# Reading the Interface of a Nanobody against MPT70

MPT70 is an immunogenic protein secreted by tuberculosis-complex mycobacteria, and the sequence used here may represent just one domain. The site in question combines helices bearing aromatic, aliphatic and lysine side chains with neighbouring strands and loops.

Target sequence: MDNTLRGTGPFTLFAPIDKAFERLPQETKDTLWANKSKLKQVLSYHVVKGKLTADDLKDGQQIQTLEGHKFTVRRDGGTIYIDKAVLKVSNIPCSNGELHVLEDVIMPPLAK

Starting nanobody (VHH, 124 residues): EVQLVESGGGLVRAGGSLRLSCAASLRTSNYIPITMGWFRQDPGKEREFVAAIMWISGYTSYPDSVKGRFTISKDNARNAVYLQMNNLKPEDTAVYYCAVDALNAESDRLEDYWGQGTQVTVSS

Here is the predicted structure of the unmutated complex.
Amino acid sequence: MDNTLRGTGPFTLFAPIDKAFERLPQETKDTLWANKSKLKQVLSYHVVKGKLTADDLKDGQQIQTLEGHKFTVRRDGGTIYIDKAVLKVSNIPCSNGELHVLEDVIMPPLAK
Amino acid sequence: EVQLVESGGGLVRAGGSLRLSCAASLRTSNYIPITMGWFRQDPGKEREFVAAIMWISGYTSYPDSVKGRFTISKDNARNAVYLQMNNLKPEDTAVYYCAVDALNAESDRLEDYWGQGTQVTVSS
């Protein structure tokens, strides 16, 4: 992981793994890549202002994203969920924030 | 400020290859790249998605029209992306634009920035 967050922040990024993108329906992928405005909306839903470690993510908490809507944190059996996505790797420190890795892409509620 | 510099365009016969390059000059204190990619446009038509790469994960995506013929890659150290275009067809003729989606720390917004474009012409 490089230091792409230098000189900014603090921000927390929830970055999906590459297989999460592969699992998206093809029509969804086509829409996102063809529509810059929609792509930016979805990407912004994965970004939170401020530094949030895994310990800062409390069960039932709703956290406002840069997209404007909130996602919900759920803790179950030692696993952290961001909306429906499992938080796979947490607490990757960056010079200007925090990086977490998600198993799936999360979508803003109004995207439907 | 974000500046994108494309190169590598030109005239090529159908079936040939070209490699496009794009380097992003980001003021590091204020901008975080999230995605980079290539779009193309014929005059009077809408801009068409060609290839993208997610900066952190390295995930790449292509429309069916170029899949298997075009390959995007990145160079993290140079903040650069490349588009290898093989088996070019006359319908690939267009101005190709490099784009970046970058998080702007001053605005707290994800913003897109575009290069000036490079012409690719495929003759039959």

Every structure and outcome here is a model's prediction, and none is a laboratory measurement. Residues are numbered sequentially along each chain, not by an antibody scheme. Each step mutates the nanobody and compares it with the parent, the best design up to that point. Mutations carry forward only where stated.

## The loops beside target F11

Step 1 makes A105R in CDR3, where the alanine rests against target T8 and F11. The modelled interaction gets weaker. The arginine keeps F11 and hydrogen-bonds to target N96 but loses T8, while binder I56 gains target L99. A long, charged side chain may fit poorly here, even with a new hydrogen bond.

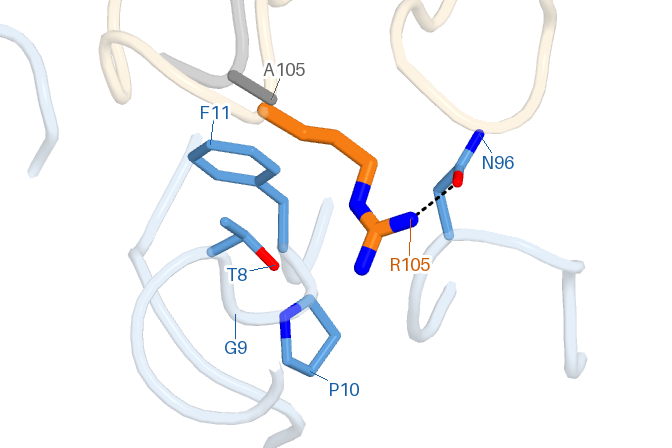
A105R near target T8, F11 and N96, with the old side chain gray, the new one orange and target residues blue. Throughout, dashed lines are the polar contacts of just the one model drawn; the text follows the consensus of the predictions, so the two can differ.

Step 2 tries I32Y in CDR1, replacing an isoleucine that only grazes target F11 and N96. This variant is less likely to bind, by the model. The tyrosine lies against target T4, L5 and R6 and hydrogen-bonds to the R6 backbone, but binder D101 stops packing against target K36. Accommodating the ring may disturb the fit elsewhere.

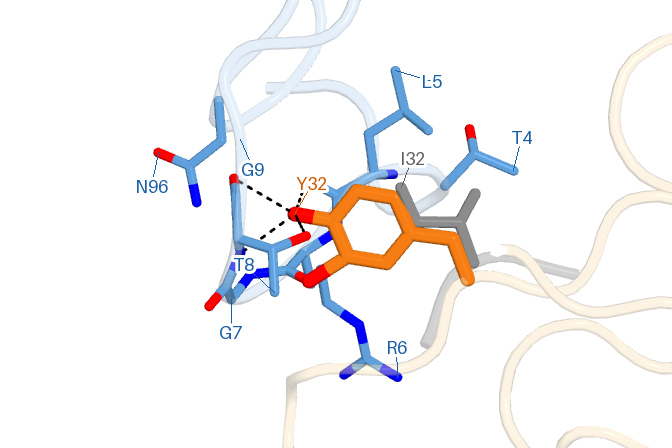
I32Y beside the target's T4 to G9 stretch and N96.

Step 3 pairs S57L in CDR2 with D108P in CDR3. The serine brushes target P16, while the aspartate sits against target F11 and forms a salt bridge with K49. Together they are predicted to weaken binding greatly, and no reliable pose emerges. Proline removes the charge and constrains the backbone, though the leucine could also be responsible.

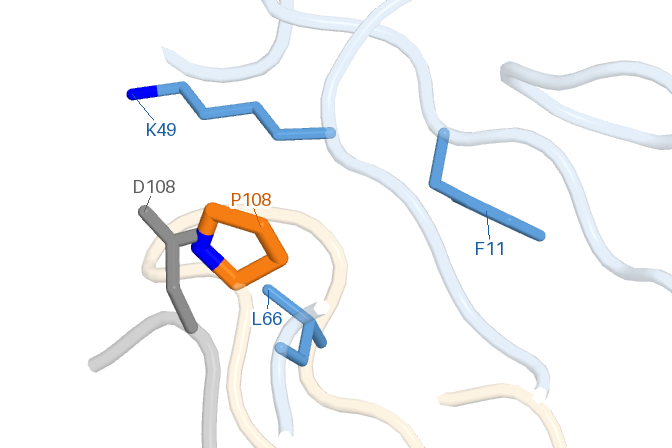
D108P with target F11, K49 and L66.

Step 4, A105G, removes the methyl group that meets target T8 and F11. Predicted binding is essentially unchanged. Glycine only skims those residues, which suggests that the methyl contributes little.

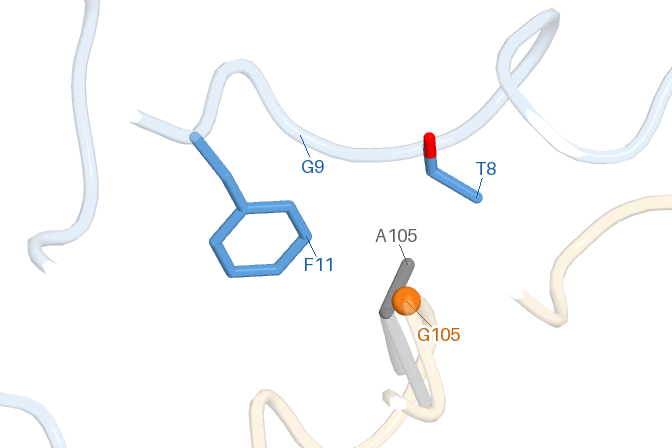
A105G near target T8, G9 and F11.

## Target W33 and the lysines

Step 5 introduces T35D in CDR1, where the threonine makes glancing contact with target K36 and L43. The modelled interaction gets stronger, and this design becomes the parent. The aspartate only lightly touches target W33, K36, L39 and L43, while binder I56 gains target A15. A negative charge near K36 may help, but no salt bridge appears, so the contacts leave the gain largely unexplained.

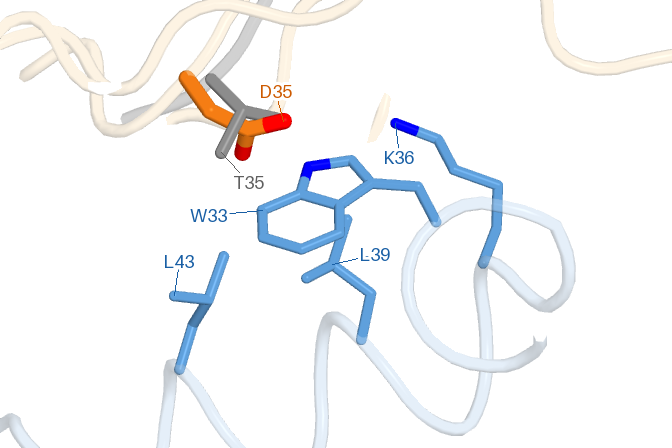
T35D among target W33, K36, L39 and L43.

Step 6 combines A52T with D108N. The CDR2 alanine lies against target W33, and the aspartate pairs with target K49. By the model, the variant is much less likely to bind, and its placement is uncertain. Asparagine keeps roughly the aspartate's shape without its charge, while branched threonine could crowd the tryptophan. Either might account for the loss.

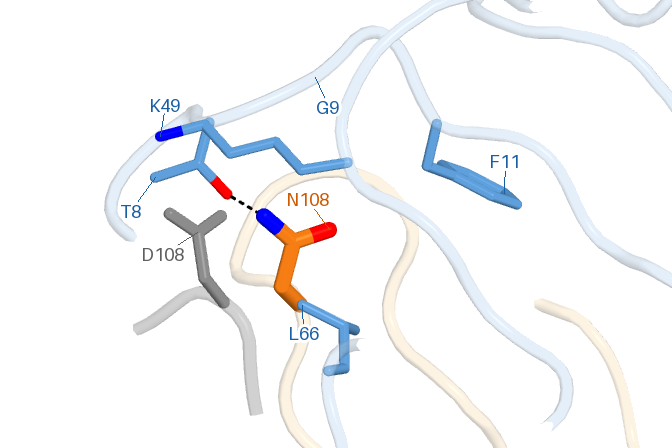
D108N near target F11, K49 and L66.

Step 7 makes M54E in CDR2 and N104K in CDR3. The methionine nestles among target F21, W33 and L43, whereas the asparagine hardly reaches target F11. The modelled interaction gets far weaker, with no dependable pose. Burying a carboxylate among hydrophobic side chains is costly, making M54E the likelier cause, although it is not tested alone.

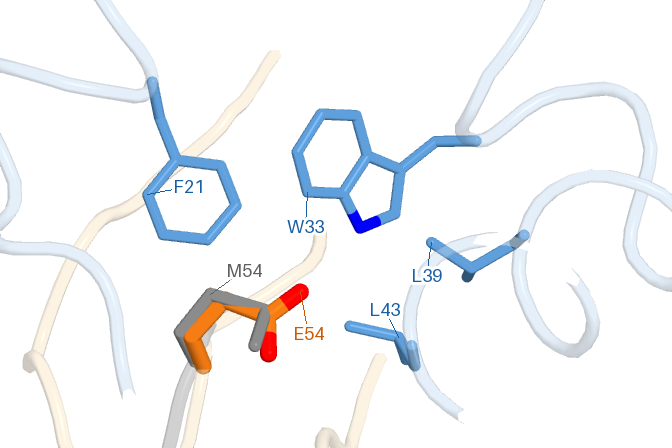
M54E, overlaid on the parent's pose, with target F21, W33, L39 and L43.

Step 8 changes CDR3 with L103W and D108R. The leucine contacts target F11 and V47, and the aspartate is again the partner of target K49. The pair is predicted to weaken binding sharply, and the model cannot settle on a complex. Arginine would put like charges together, and tryptophan may be too bulky for the leucine's space.

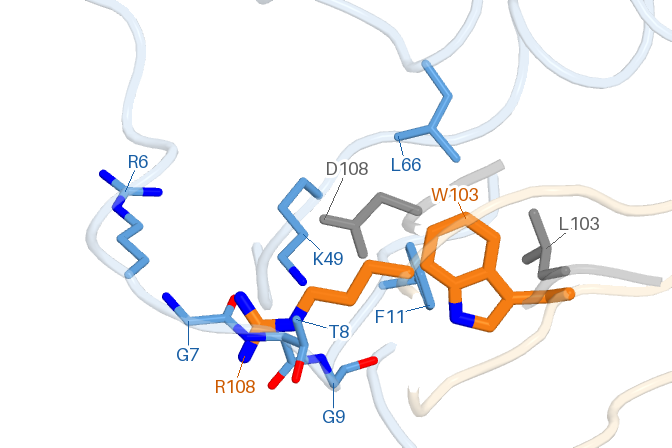
L103W and D108R, superimposed on the parent's pose, near target T8, F11, K49 and L66.

## The helical face from K36 to L43

Step 9 brings together I34L in CDR1 and D101I in CDR3. I34 leans on target L43, and D101 packs against target K36 and forms a salt bridge with it. The result is more likely to bind, by the model, and becomes the parent, carrying both mutations along with T35D.

I101 now spans target K36, L39, K40 and L43, while L34 only brushes target L13 and L43. Binder D35 takes over the salt bridge to K36, L110 gains target S44, and L103 loses target V47. Lysines have long hydrocarbon stems, so an isoleucine plausibly suits this patch while a neighbouring aspartate serves the charged tip. The two mutations' contributions cannot be separated.

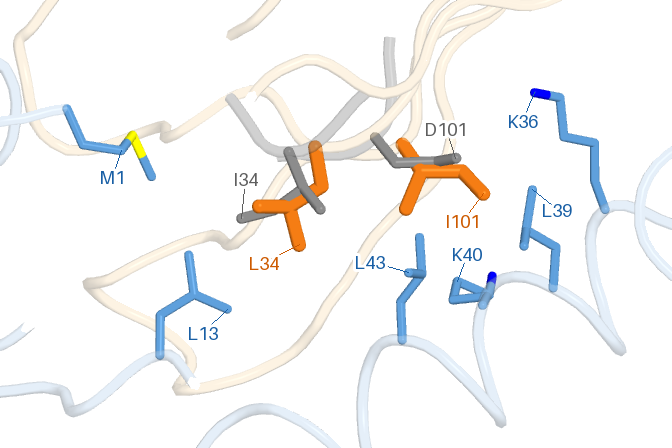
D101I and I34L with target L13, K36, L39, K40 and L43.

Step 10 tests S57A with I101A. In this parent the serine touches target I17, and the isoleucine covers target K36, L39, K40 and L43. Predicted binding becomes much weaker, and no pose is trustworthy. Alanine probably leaves the hydrophobic patch underfilled, though S57A may contribute.

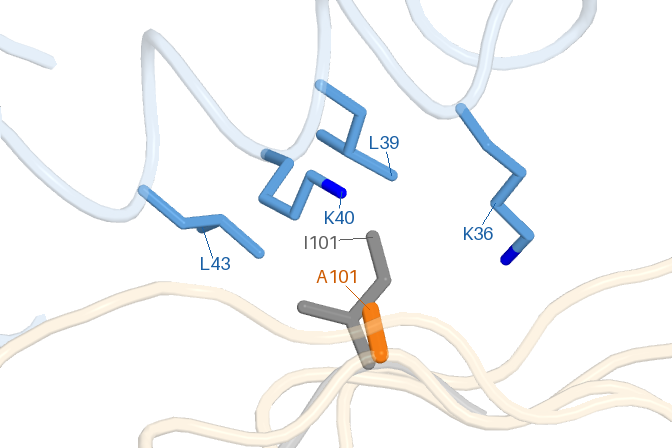
I101A, placed on the parent's pose, facing target K36, L39, K40 and L43.

## The edges near target I17 and T8

Step 11 makes S57P alone, replacing the CDR2 serine next to target I17. The modelled interaction holds about level. Proline keeps I17 and adds target D18 and F21 to no clear benefit. The serine hydroxyl thus seems dispensable, which points toward I101A as the main problem in step 10.

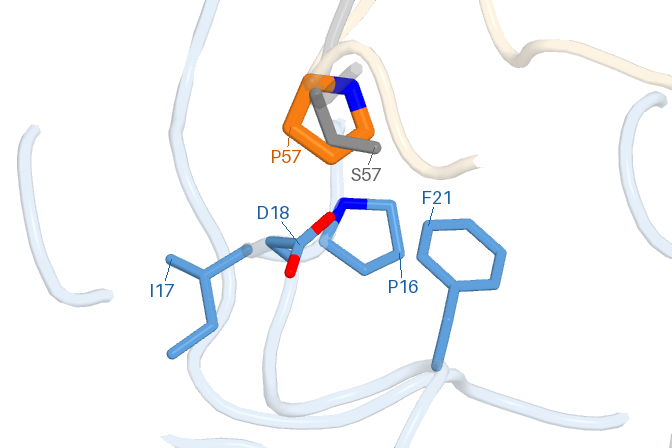
S57P beside target P16, I17, D18 and F21.

Step 12 is A105T, at an alanine that now contacts target F11. By the model, the variant is about as likely to bind as the parent. Threonine retains F11, and its backbone hydrogen-bonds to that of target T8. Taken with the glycine and arginine variants, this suggests that the position tolerates small side chains without rewarding any of them.

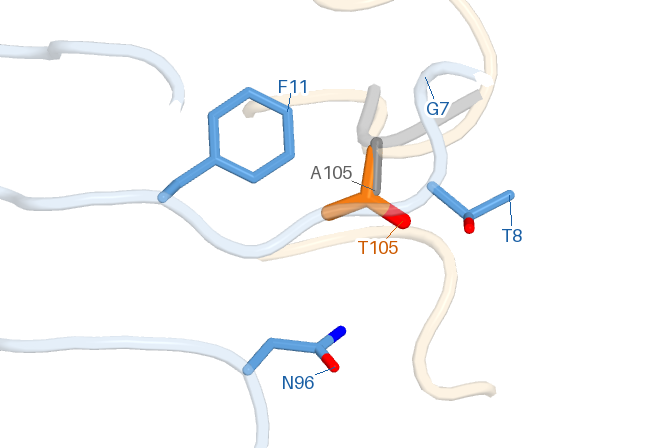
A105T near target G7, T8, F11 and N96.

Step 13 joins S57P to E106R in CDR3. The serine adjoins target I17, and the glutamate just reaches target T8. No appreciable change in binding is predicted. Proline again meets target I17, D18 and F21, and the arginine only grazes target N3 and T8. Position 106 is probably too peripheral for its charge to matter much.

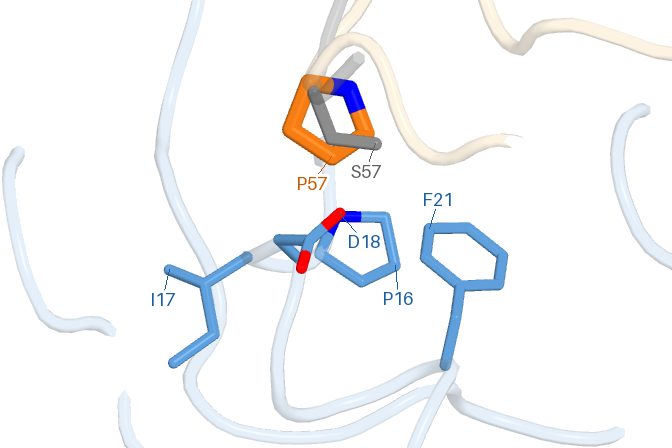
S57P with target P16, I17, D18 and F21.

## The surfaces around target F21 and K40

Step 14 makes Y59R in CDR2 and D112S in CDR3. The tyrosine lies across target D18, F21, E22 and W33, and the aspartate forms a salt bridge with target K40. The modelled interaction weakens drastically, leaving no credible pose. Although arginine might complement the nearby acids, the variant gives up both an aromatic surface and a charge pair, and either could matter.

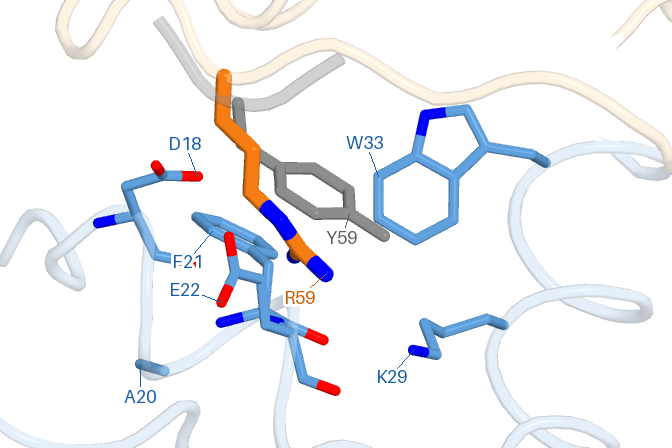
Y59R, overlaid on the parent's pose, near target D18, F21, E22, K29 and W33.

Step 15 couples S57R with L110K. The serine borders target I17, and the CDR3 leucine rests on target L43 and S44. This design is far less likely to bind, by the model, which cannot place it with confidence. Lysine would bring charge onto a hydrophobic contact near target K40, and arginine may crowd the I17 edge.

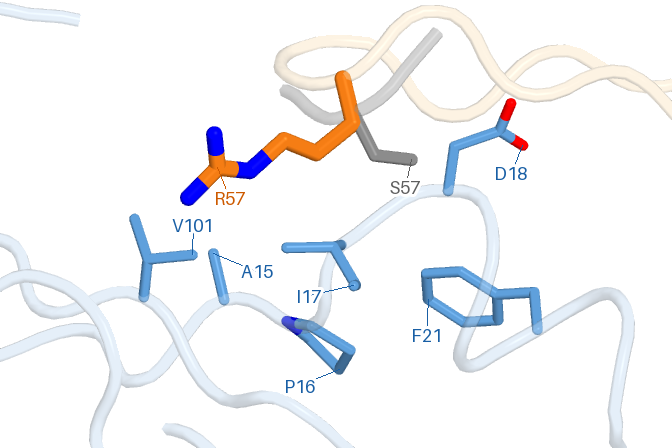
S57R, set on the parent's pose, near target A15, P16, I17, D18 and F21.

Step 16 combines D108S and L110Y. The aspartate contacts target F11 and pairs with K49, while the leucine meets target L43 and S44. A large loss of binding is predicted, and the pose is unresolved. Serine cannot supply the negative charge, and tyrosine may be too large for the leucine's place.

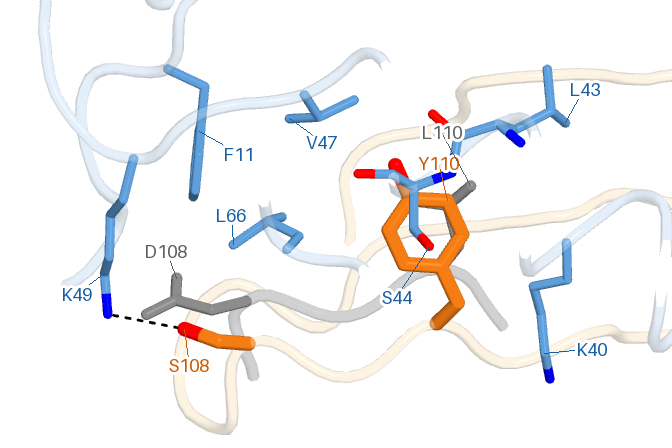
L110Y and D108S with target F11, K40, L43, S44, V47 and K49.

## The whole interface

The best design comes from step 9 and carries I34L, T35D and D101I. It is predicted to bind far more strongly than the starting nanobody, with a confidently modelled interface.

Final sequence: EVQLVESGGGLVRAGGSLRLSCAASLRTSNYIPLDMGWFRQDPGKEREFVAAIMWISGYTSYPDSVKGRFTISKDNARNAVYLQMNNLKPEDTAVYYCAVIALNAESDRLEDYWGQGTQVTVSS

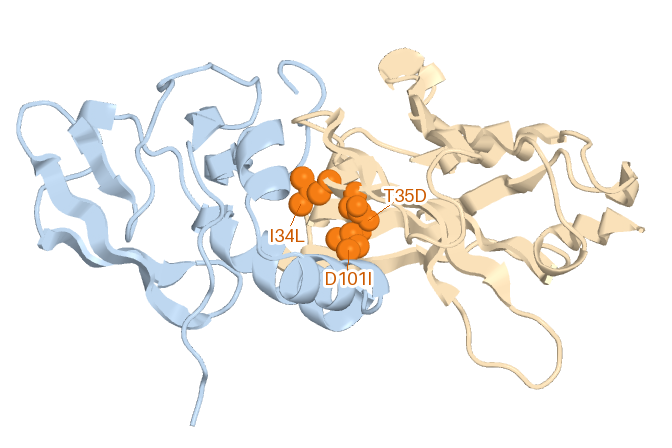
The final complex, with the target pale blue, the binder pale orange and the side chains that differ from the start shown as orange spheres.

The predictions favor a hydrophobic core bordered by acidic side chains. Binder I101 covers the target's K36 to L43 face, with L110 beside it on L43 and S44. Binder M54 and Y59 meet target F21 and W33, I56 meets L13, A15 and L99, and L103 meets F11. Framework aromatics complete the surface, F49 against target W33, and F39 and W114 against target K36.

Around this core, binder D35, D108 and D112 pair with target K36, K49 and K40, respectively. Every variant lacking D108 is predicted to bind far more weakly, though each carries a second mutation. The same caveat applies to the losses at binder positions 54, 59, 101, 103, 110 and 112.

On that evidence, the model favors keeping the acids, the tyrosine at 59 and medium-sized hydrophobic side chains at 54, 101, 103 and 110. It argues against charging or shrinking the core, and against adding bulk as in I32Y or A105R. Proline at 57, glycine or threonine at 105 and arginine at 106 appear tolerated, but bring no predicted gain.